Reshaping a nanobody against a MerR-like DNA binding protein

A phenylalanine on one of the target's strands is the landmark of this site, and several side chains of the starting nanobody gather around its ring. The target is a MerR-like DNA binding protein from Hyphomicrobiales, possibly just one domain of it. All structures here are computed, and every verdict on binding is predicted from a modelled interface rather than measured.

Target sequence: MKLTVTAVAHATGVPPALLMQWVSRGVVSYGEGDEPPAGQGIAAVFGRRRLTQVAITGALTRAGAMPGRAARLAFAFSDRENGVDEDGAFLRRTASELFSSRESFLVAAPTDPPVVVGVPPGTAHSRIVAAACNWTNPPGTLVLHLDPIVLAAFSRAASLH

Starting nanobody: QVQLVESGGGLVQAGGSLRLSCAASGFTVSGRIMHWYRQAPGKEREWVAAIGPKKGGTHYADSVKGRFTISRDNAKNTVYLQMNSLKPEDTAVYYCNVELLDPDRYIVDYWGQGTQVTVSS

Predicted structure:
């Protein structure tokens, strides 16, 4: 998957100028699958990992999170491979991929790395939080349903030519 | 200061057993996803096993399934890898690994220095 800034902006609903500001300020950094601008007049190329990170960052900032924090949280889905099931057992995942038969949630307690939790459809939110946290963590745990965000971004990106 | 120290490696004949230990300091292993990786000479680092934050939910690479067991002792803040029915192809440096947040809340991998396992035929 190879996308321009404009294509990522369209797919995620993040305005192009804002996306470029995030890149220039290091809120979102180039990584695996991306091609930084090689020189004058050569546009950057973004891969699947950046598409999903920007989509999730956009959703979190629309919900009131600061962009830097939003992008760091999104990084757990876009670029990392840790996951857990509804019982807190390890589920290995592929970066930027939703679970195929489970709903995917991003869970972030204040003191722990965010983690992607894969659960059967209809699992109670309290069980989703419990899967990722020790219940002794401070209040302020964030839970984000990833499927609608990531599926919409992929669908919009696939509709571009 | 986050530190992981592996131990328990050594020379063993094929079919033998070893138990590796990963002593953690600067964080608690309880509630963390902990991993074992290995790196054979001239090869890329290979994932071996993981243990989830709760209930000892474990997962293994196909090459070690049924022979290796990852476990955790929260009282000792230590993760183990029990290796049975060892084969020459298990020869590698074994590393434990954890993802944590740094003070600026970035996700950071921490690695130990590793312990050598050598399996003779």
């Amino acid at each position: 998957m190879k996308l321009t800034v404009t294509a990522v902006a369209h797919a995620t609903g993040v305005p192009p100028a804002l996306l470029m500001q995030w890149v220039s300020r290091g809120v979102v950094s180039y990584g695996e699958g991306d091609e930084p601008p090689a020189g004058q007049g050569i546009a950057a190329v973004f891969g699947r990992r950046r598409l999903t990170q920007v989509a999730i960052t956009g959703a979190l900032t629309r919900a009131g999170a600061m962009p830097g924090r939003a992008a760091r949280l999104a990084f757990a889905f876009s670029d990392r491979e840790n996951g857990v099931d509804e019982d807190g057992a390890f589920l290995r995942r592929t970066a930027s991929e939703l679970f195929s038969s489970r709903e995917s949630f991003l869970v972030a307690a204040p003191t722990d790395p965010p983690v992607v939790v894969g659960v059967p459809p209809g699992t109670a939110h309290s069980r989703i939080v419990a899967a990722a946290c020790n219940w002794t963590n401070p209040p302020g745990t964030l839970v984000l349903h990833l499927d609608p965000i990531v599926l919409a971004a992929f669908s919009r990106a696939a509709s571009l030519h | 200061q986050v530190q992981l120290v592996e131990s328990g490696g050594g020379l063993v004949q094929a079919g033998g057993s070893l138990r590796l230990s990963c002593a953690a300091s600067g964080f608690t292993v309880s509630g963390r996803i902990m991993h074992w990786y290995r790196q054979a000479p001239g090869k890329e680092r290979e994932w071996v096993a993981a243990i989830g934050p709760k209930k000892g939910g474990t997962h293994y690479a196909d090459s070690v399934k049924g022979r290796f067991t990852i476990s955790r002792d929260n009282a000792k803040n230590t993760v183990y890898l029990q290796m049975n029915s060892l084969k020459p192809e298990d020869t590698a440096v074994y590393y434990c690994n954890v993802e944590l947040l740094d003070p600026d809340r970035y996700i950071v991998d921490y690695w130990g220095q590793g312990t050598q396992v050598t399996v003779s035929s």

Numbering runs sequentially along each chain, without an antibody scheme, which makes that landmark Phe90. Each design makes one swap in the parent sequence, meaning the best nanobody so far.

Design 1. Ala50Leu, in CDR2, makes the modelled interface deteriorate sharply. The alanine's methyl group rests against target Phe90, whereas with leucine the nanobody cannot be placed reliably on the target. The likely reading is that the space beside the ring is too tight for the larger side chain.

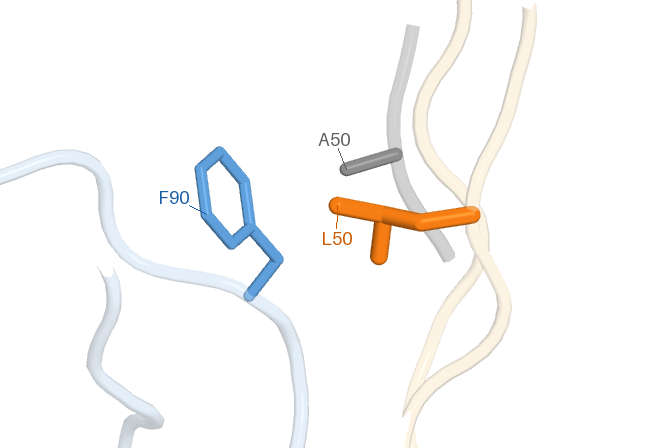
Ala50Leu beside target Phe90, with the old side chain in gray, the new one in orange and target residues in blue. Only one of the repeated predictions is pictured each time, with dashes for its possible hydrogen bonds; the text counts only contacts that most of the models share.

Design 2. Gly31Ser, in CDR1, is expected to reduce affinity greatly. The glycine only grazes target Asn134, and the serine version yields no trustworthy binding arrangement. So faint a contact does not explain so large a loss.

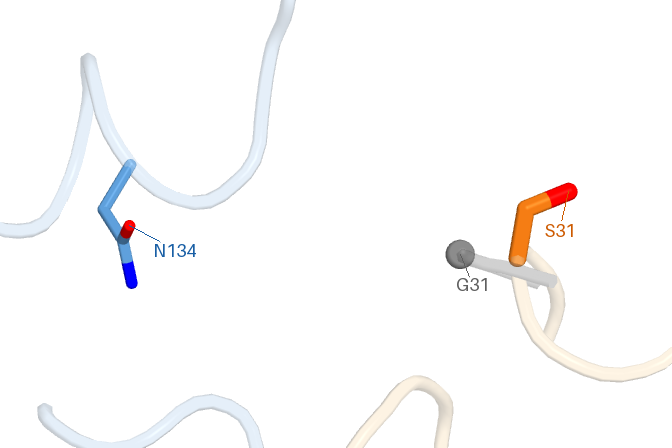
Gly31Ser near target Asn134.

Design 3. With Leu101Val, in CDR3, the modelled interface deteriorates badly. Leucine lies against Asp112 and Pro113 in a target loop, while valine leaves the nanobody's placement uncertain. Valine is also hydrophobic, but it is shorter and branches closer to the backbone, so it may not reach the loop.

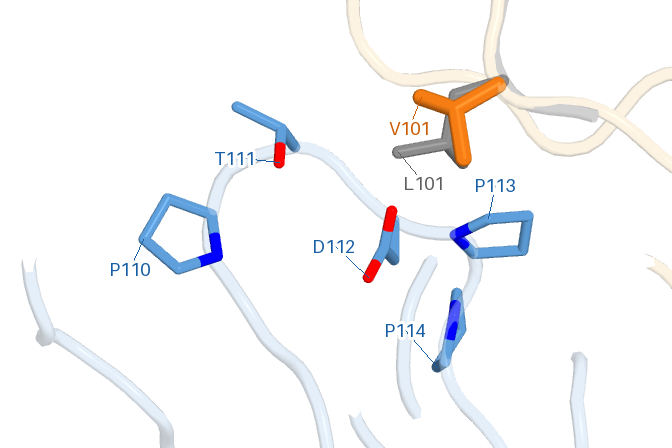
Leu101Val with the target loop from Pro110 to Pro114.

Design 4. Gly31Ile brings a large drop in expected affinity. Glycine's light touch on target Asn134 gives way to no consistent contact at all. Since a small polar residue and a bulky hydrophobic one both do poorly here, CDR1 may depend on a backbone shape that glycine adopts most easily.

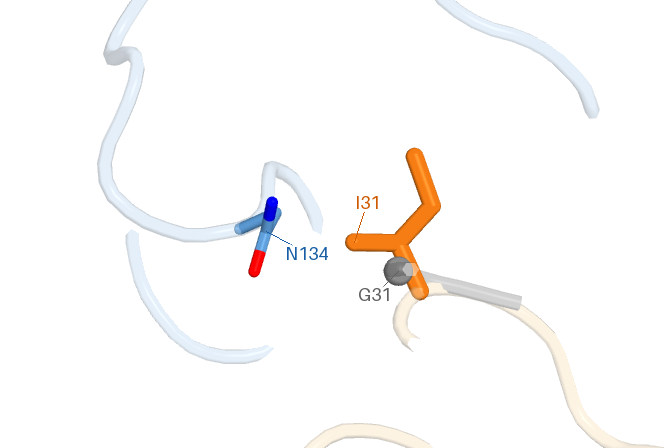
Gly31Ile near target Asn134.

Design 5. Tyr106His, in CDR3, leaves the modelled interface about level. Either ring lies against target Arg72, suggesting that a flat face for the arginine matters more than the particular ring. The parent sequence keeps tyrosine.

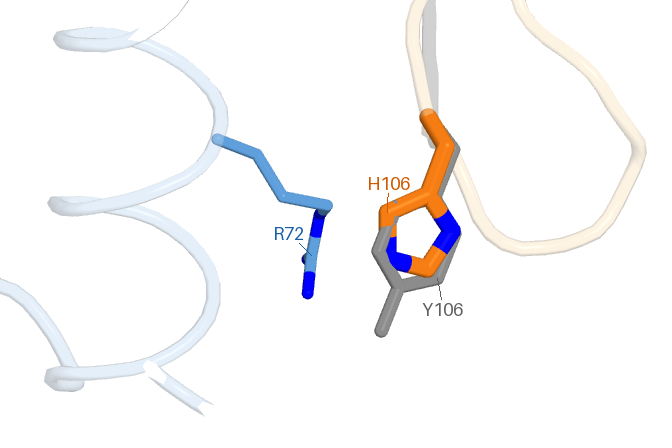
Tyr106His beside target Arg72.

Design 6. Pro53Leu, in CDR2, is expected to enhance affinity. Proline contacts target Val84. Leucine keeps that contact, extends to target Gly88 and Ala132, and forms a main-chain hydrogen bond with Gly88. It plausibly helps through both a longer hydrophobic side chain and a backbone NH, which proline lacks. Leu53 joins the parent sequence.

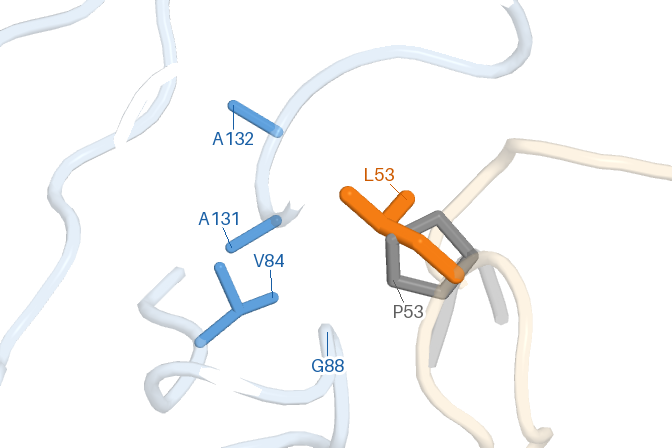
Pro53Leu among target Val84, Gly88, Ala131 and Ala132.

Design 7. Ile107Asp, in CDR3, causes a severe deterioration of the modelled interface. Isoleucine covers target Ala76 and Pro114, but aspartate finds no lasting partner, probably because a carboxylate suits that nonpolar patch poorly. Binder Arg32 also loses its salt bridge to target Asp112, and binder Leu101 shifts from Asp112 toward Pro114.

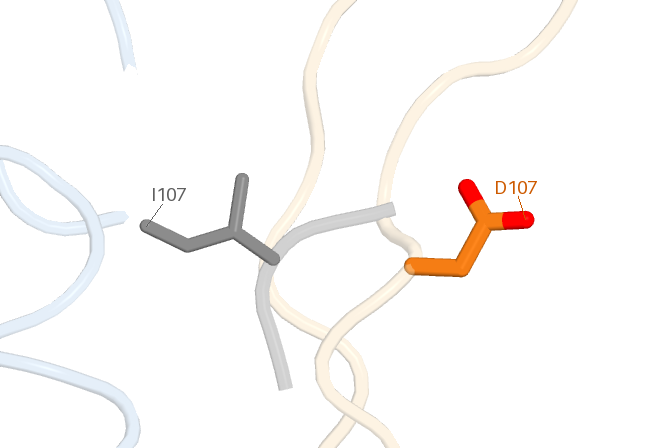
Ile107Asp, with the old binder laid onto the new pose.

Design 8. Gly52Arg, in CDR2, is expected to reduce affinity. Glycine skims target Gly88, Ala89 and Phe90, while arginine leans on target Val84 and hydrogen bonds to the backbone of Gly88, Ala131 and Ala132. However, binder Ile33 and Leu53 both lose Val84, and Leu53 loses its bond to Gly88. The arginine seems to displace more useful contacts than it makes.

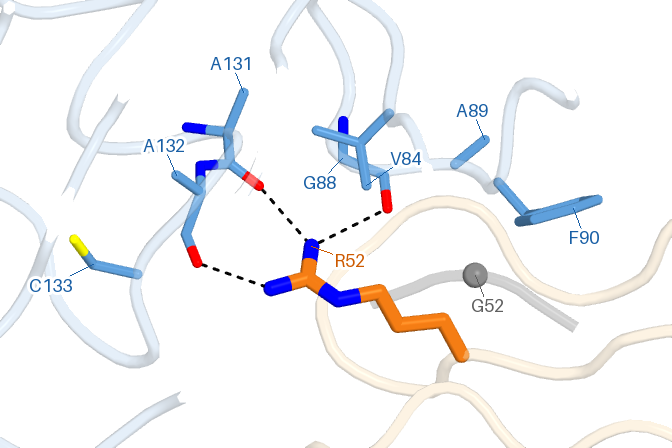
Gly52Arg with target Val84, Gly88 to Phe90, and Ala131 to Cys133.

Design 9. With Arg105Gly, in CDR3, the modelled interface improves. The binder's arginine sits close to target Arg69, positive charge against positive charge, whereas glycine merely brushes target Arg72. Relief of that repulsion is the simplest explanation, though a main-chain hydrogen bond also appears between binder Gly57 and target Phe90. The parent sequence now carries Gly105 along with Leu53.

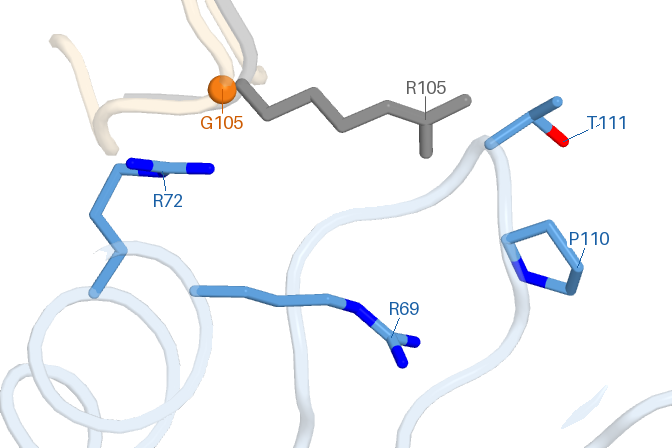
Arg105Gly with target Arg69, Arg72, Pro110 and Thr111.

Design 10. Leu101Gly is expected to reduce affinity steeply. Leucine's contact with target Asp112 and Pro113 dwindles to a slight touch on Pro113, and in CDR2, binder Leu53 and Lys54 shift toward target Trp135 and Asn134. Taken with the valine result, this suggests that position 101 needs enough length to meet the target loop.

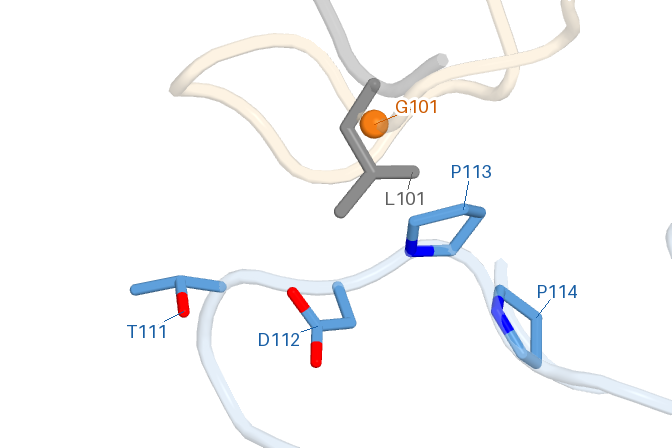
Leu101Gly with the target loop from Thr111 to Pro114.

Design 11. Ile51Val, in CDR2, makes little difference to predicted affinity. Both side chains are only marginally in touch with target Phe90, so trimming a carbon probably removes little from the interface. Isoleucine stays.

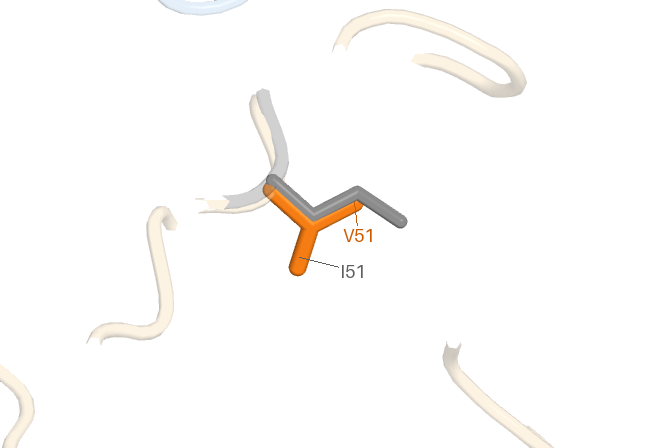
Ile51Val, with no target residue close enough to be drawn.

Design 12. After His59Thr, in CDR2, the modelled interface holds roughly steady. Threonine sits against target Phe90 as histidine does and adds a hydrogen bond to its backbone. Binder Trp47 gains contact with Phe90 while binder Gly57 loses its bond there, so the changes may offset each other. The swap is not carried forward.

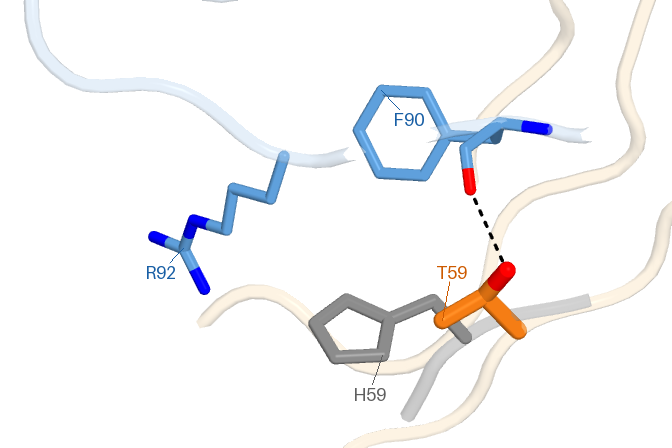
His59Thr beside target Phe90 and Arg92.

Design 13. Ile33Leu, in CDR1, leaves expected affinity essentially unchanged. Isoleucine spans target Asn82, Val84 and Phe90, and leucine gives up Val84 but holds the others. Some backbone hydrogen bonds come and go elsewhere, with binder Gly57 again losing its link to Phe90. A hydrophobic residue of equal size appears adequate, but the parent sequence retains isoleucine.

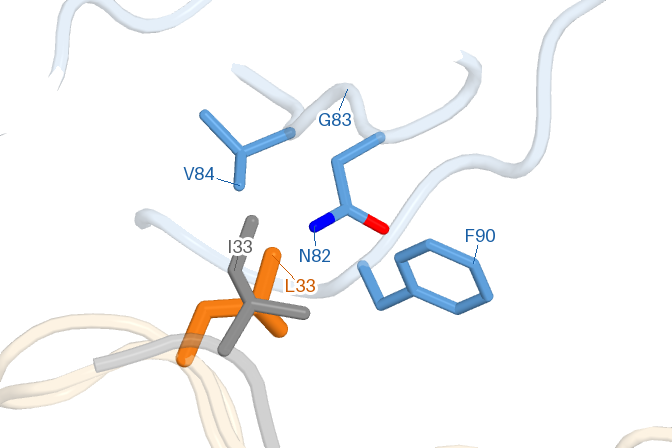
Ile33Leu with target Asn82, Gly83, Val84 and Phe90.

Design 14. With Ile33Thr, the modelled interface deteriorates heavily. Threonine reaches only target Phe90, losing both Asn82 and Val84. Given that leucine is tolerated, the smaller, more polar side chain probably covers too little of the target's strand surface.

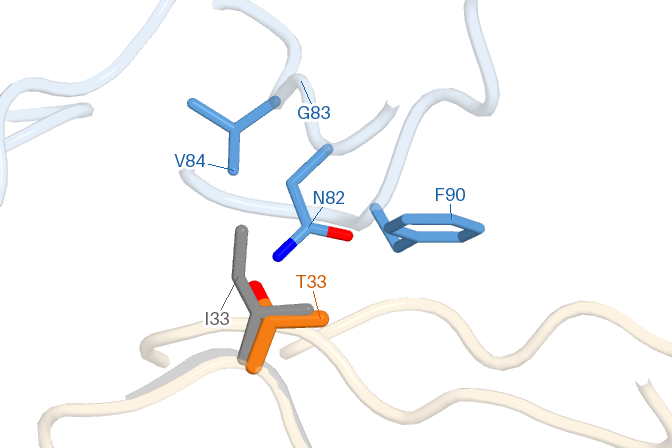
Ile33Thr with target Asn82, Gly83, Val84 and Phe90.

Design 15. Asp109Tyr, in CDR3, is expected to reduce affinity. Aspartate forms a salt bridge with target Arg80. Tyrosine still touches and hydrogen bonds to that arginine but has no negative charge. The charge pairing seems to be worth more than these contacts, even with new ones made by binder Trp47 and Lys54.

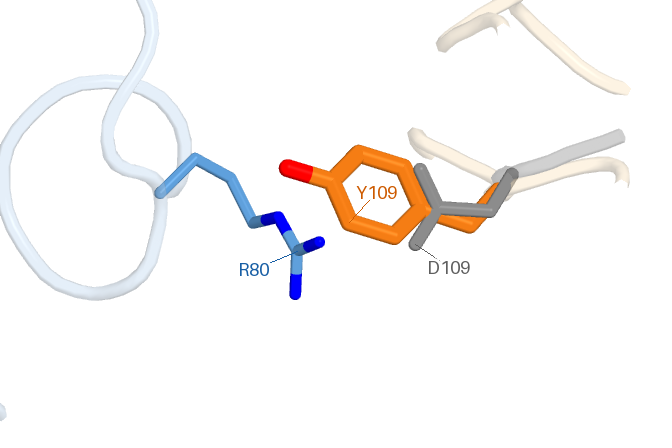
Asp109Tyr beside target Arg80.

Design 16. Gly57Asn, in CDR2, makes the modelled interface deteriorate. Glycine's main-chain hydrogen bond with target Phe90 is replaced by contact with target Ala89. Other designs lose that bond at no clear cost, so its loss is an incomplete explanation. Glycine's small size or backbone freedom may also matter.

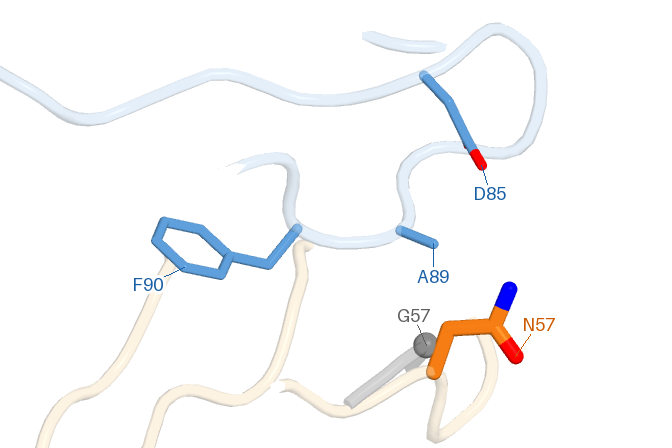
Gly57Asn with target Asp85, Ala89 and Phe90.

Design 17. Lys54Leu, in CDR2, keeps predicted affinity about where it is. Lysine hydrogen bonds to the backbone of target Ala130 and Cys133. Leucine instead meets target Asn134 through packing and a backbone hydrogen bond, and binder Lys55 picks up target Trp135. This edge of the site apparently accepts either arrangement, and lysine remains.

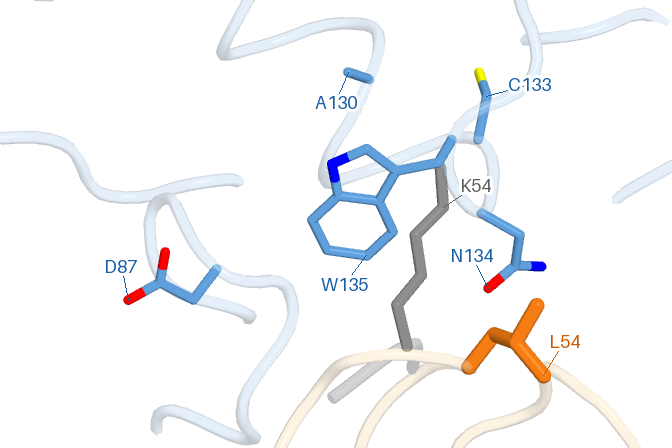
Lys54Leu with target Asp87, Ala130, Cys133, Asn134 and Trp135.

The best design overall is design 9, which combines Pro53Leu and Arg105Gly. Its interface is modelled with confidence, and it is expected to bind more tightly than the starting nanobody.

Final nanobody: QVQLVESGGGLVQAGGSLRLSCAASGFTVSGRIMHWYRQAPGKEREWVAAIGLKKGGTHYADSVKGRFTISRDNAKNTVYLQMNSLKPEDTAVYYCNVELLDPDGYIVDYWGQGTQVTVSS

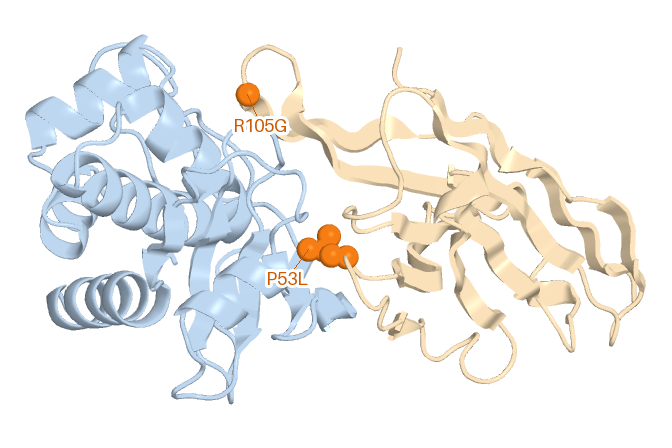
The final complex, with the target in pale blue, the nanobody in pale orange and the changes from the start, Pro53Leu and Arg105Gly, as orange spheres.

On the target's strands, the predictions favor a close fit around Phe90, Asn82 and Val84. That means a large aliphatic residue, isoleucine or leucine, at binder position 33 and a small alanine at 50. Leucine at 53 extends the packing to target Gly88, Val115 and Ala132 and adds a backbone hydrogen bond. Binder His35 and Trp47 also line this surface, though no swap tests them.

In CDR3, the predictions favor substantial hydrophobic side chains at 101 and 107, against target Pro113, Pro114 and Ala76, and a negative charge at 109 for target Arg80. Salt bridges from binder Glu99 to that same arginine and from binder Arg32 in CDR1 to target Asp112 are present but not tested directly. Binder positions 51, 54, 59 and 106 tolerate the one alternative tried at each, with no clear predicted gain.

The things to avoid in the binder, by these predictions, are a positive charge at 105 facing target Arg69, an acidic residue at 107, loss of the acid at 109, extra bulk at 50 and smaller side chains at 33 or 101. The glycines at 31, 52 and 57 are best kept, since every replacement tried lowers expected affinity, even when it makes new contacts of its own.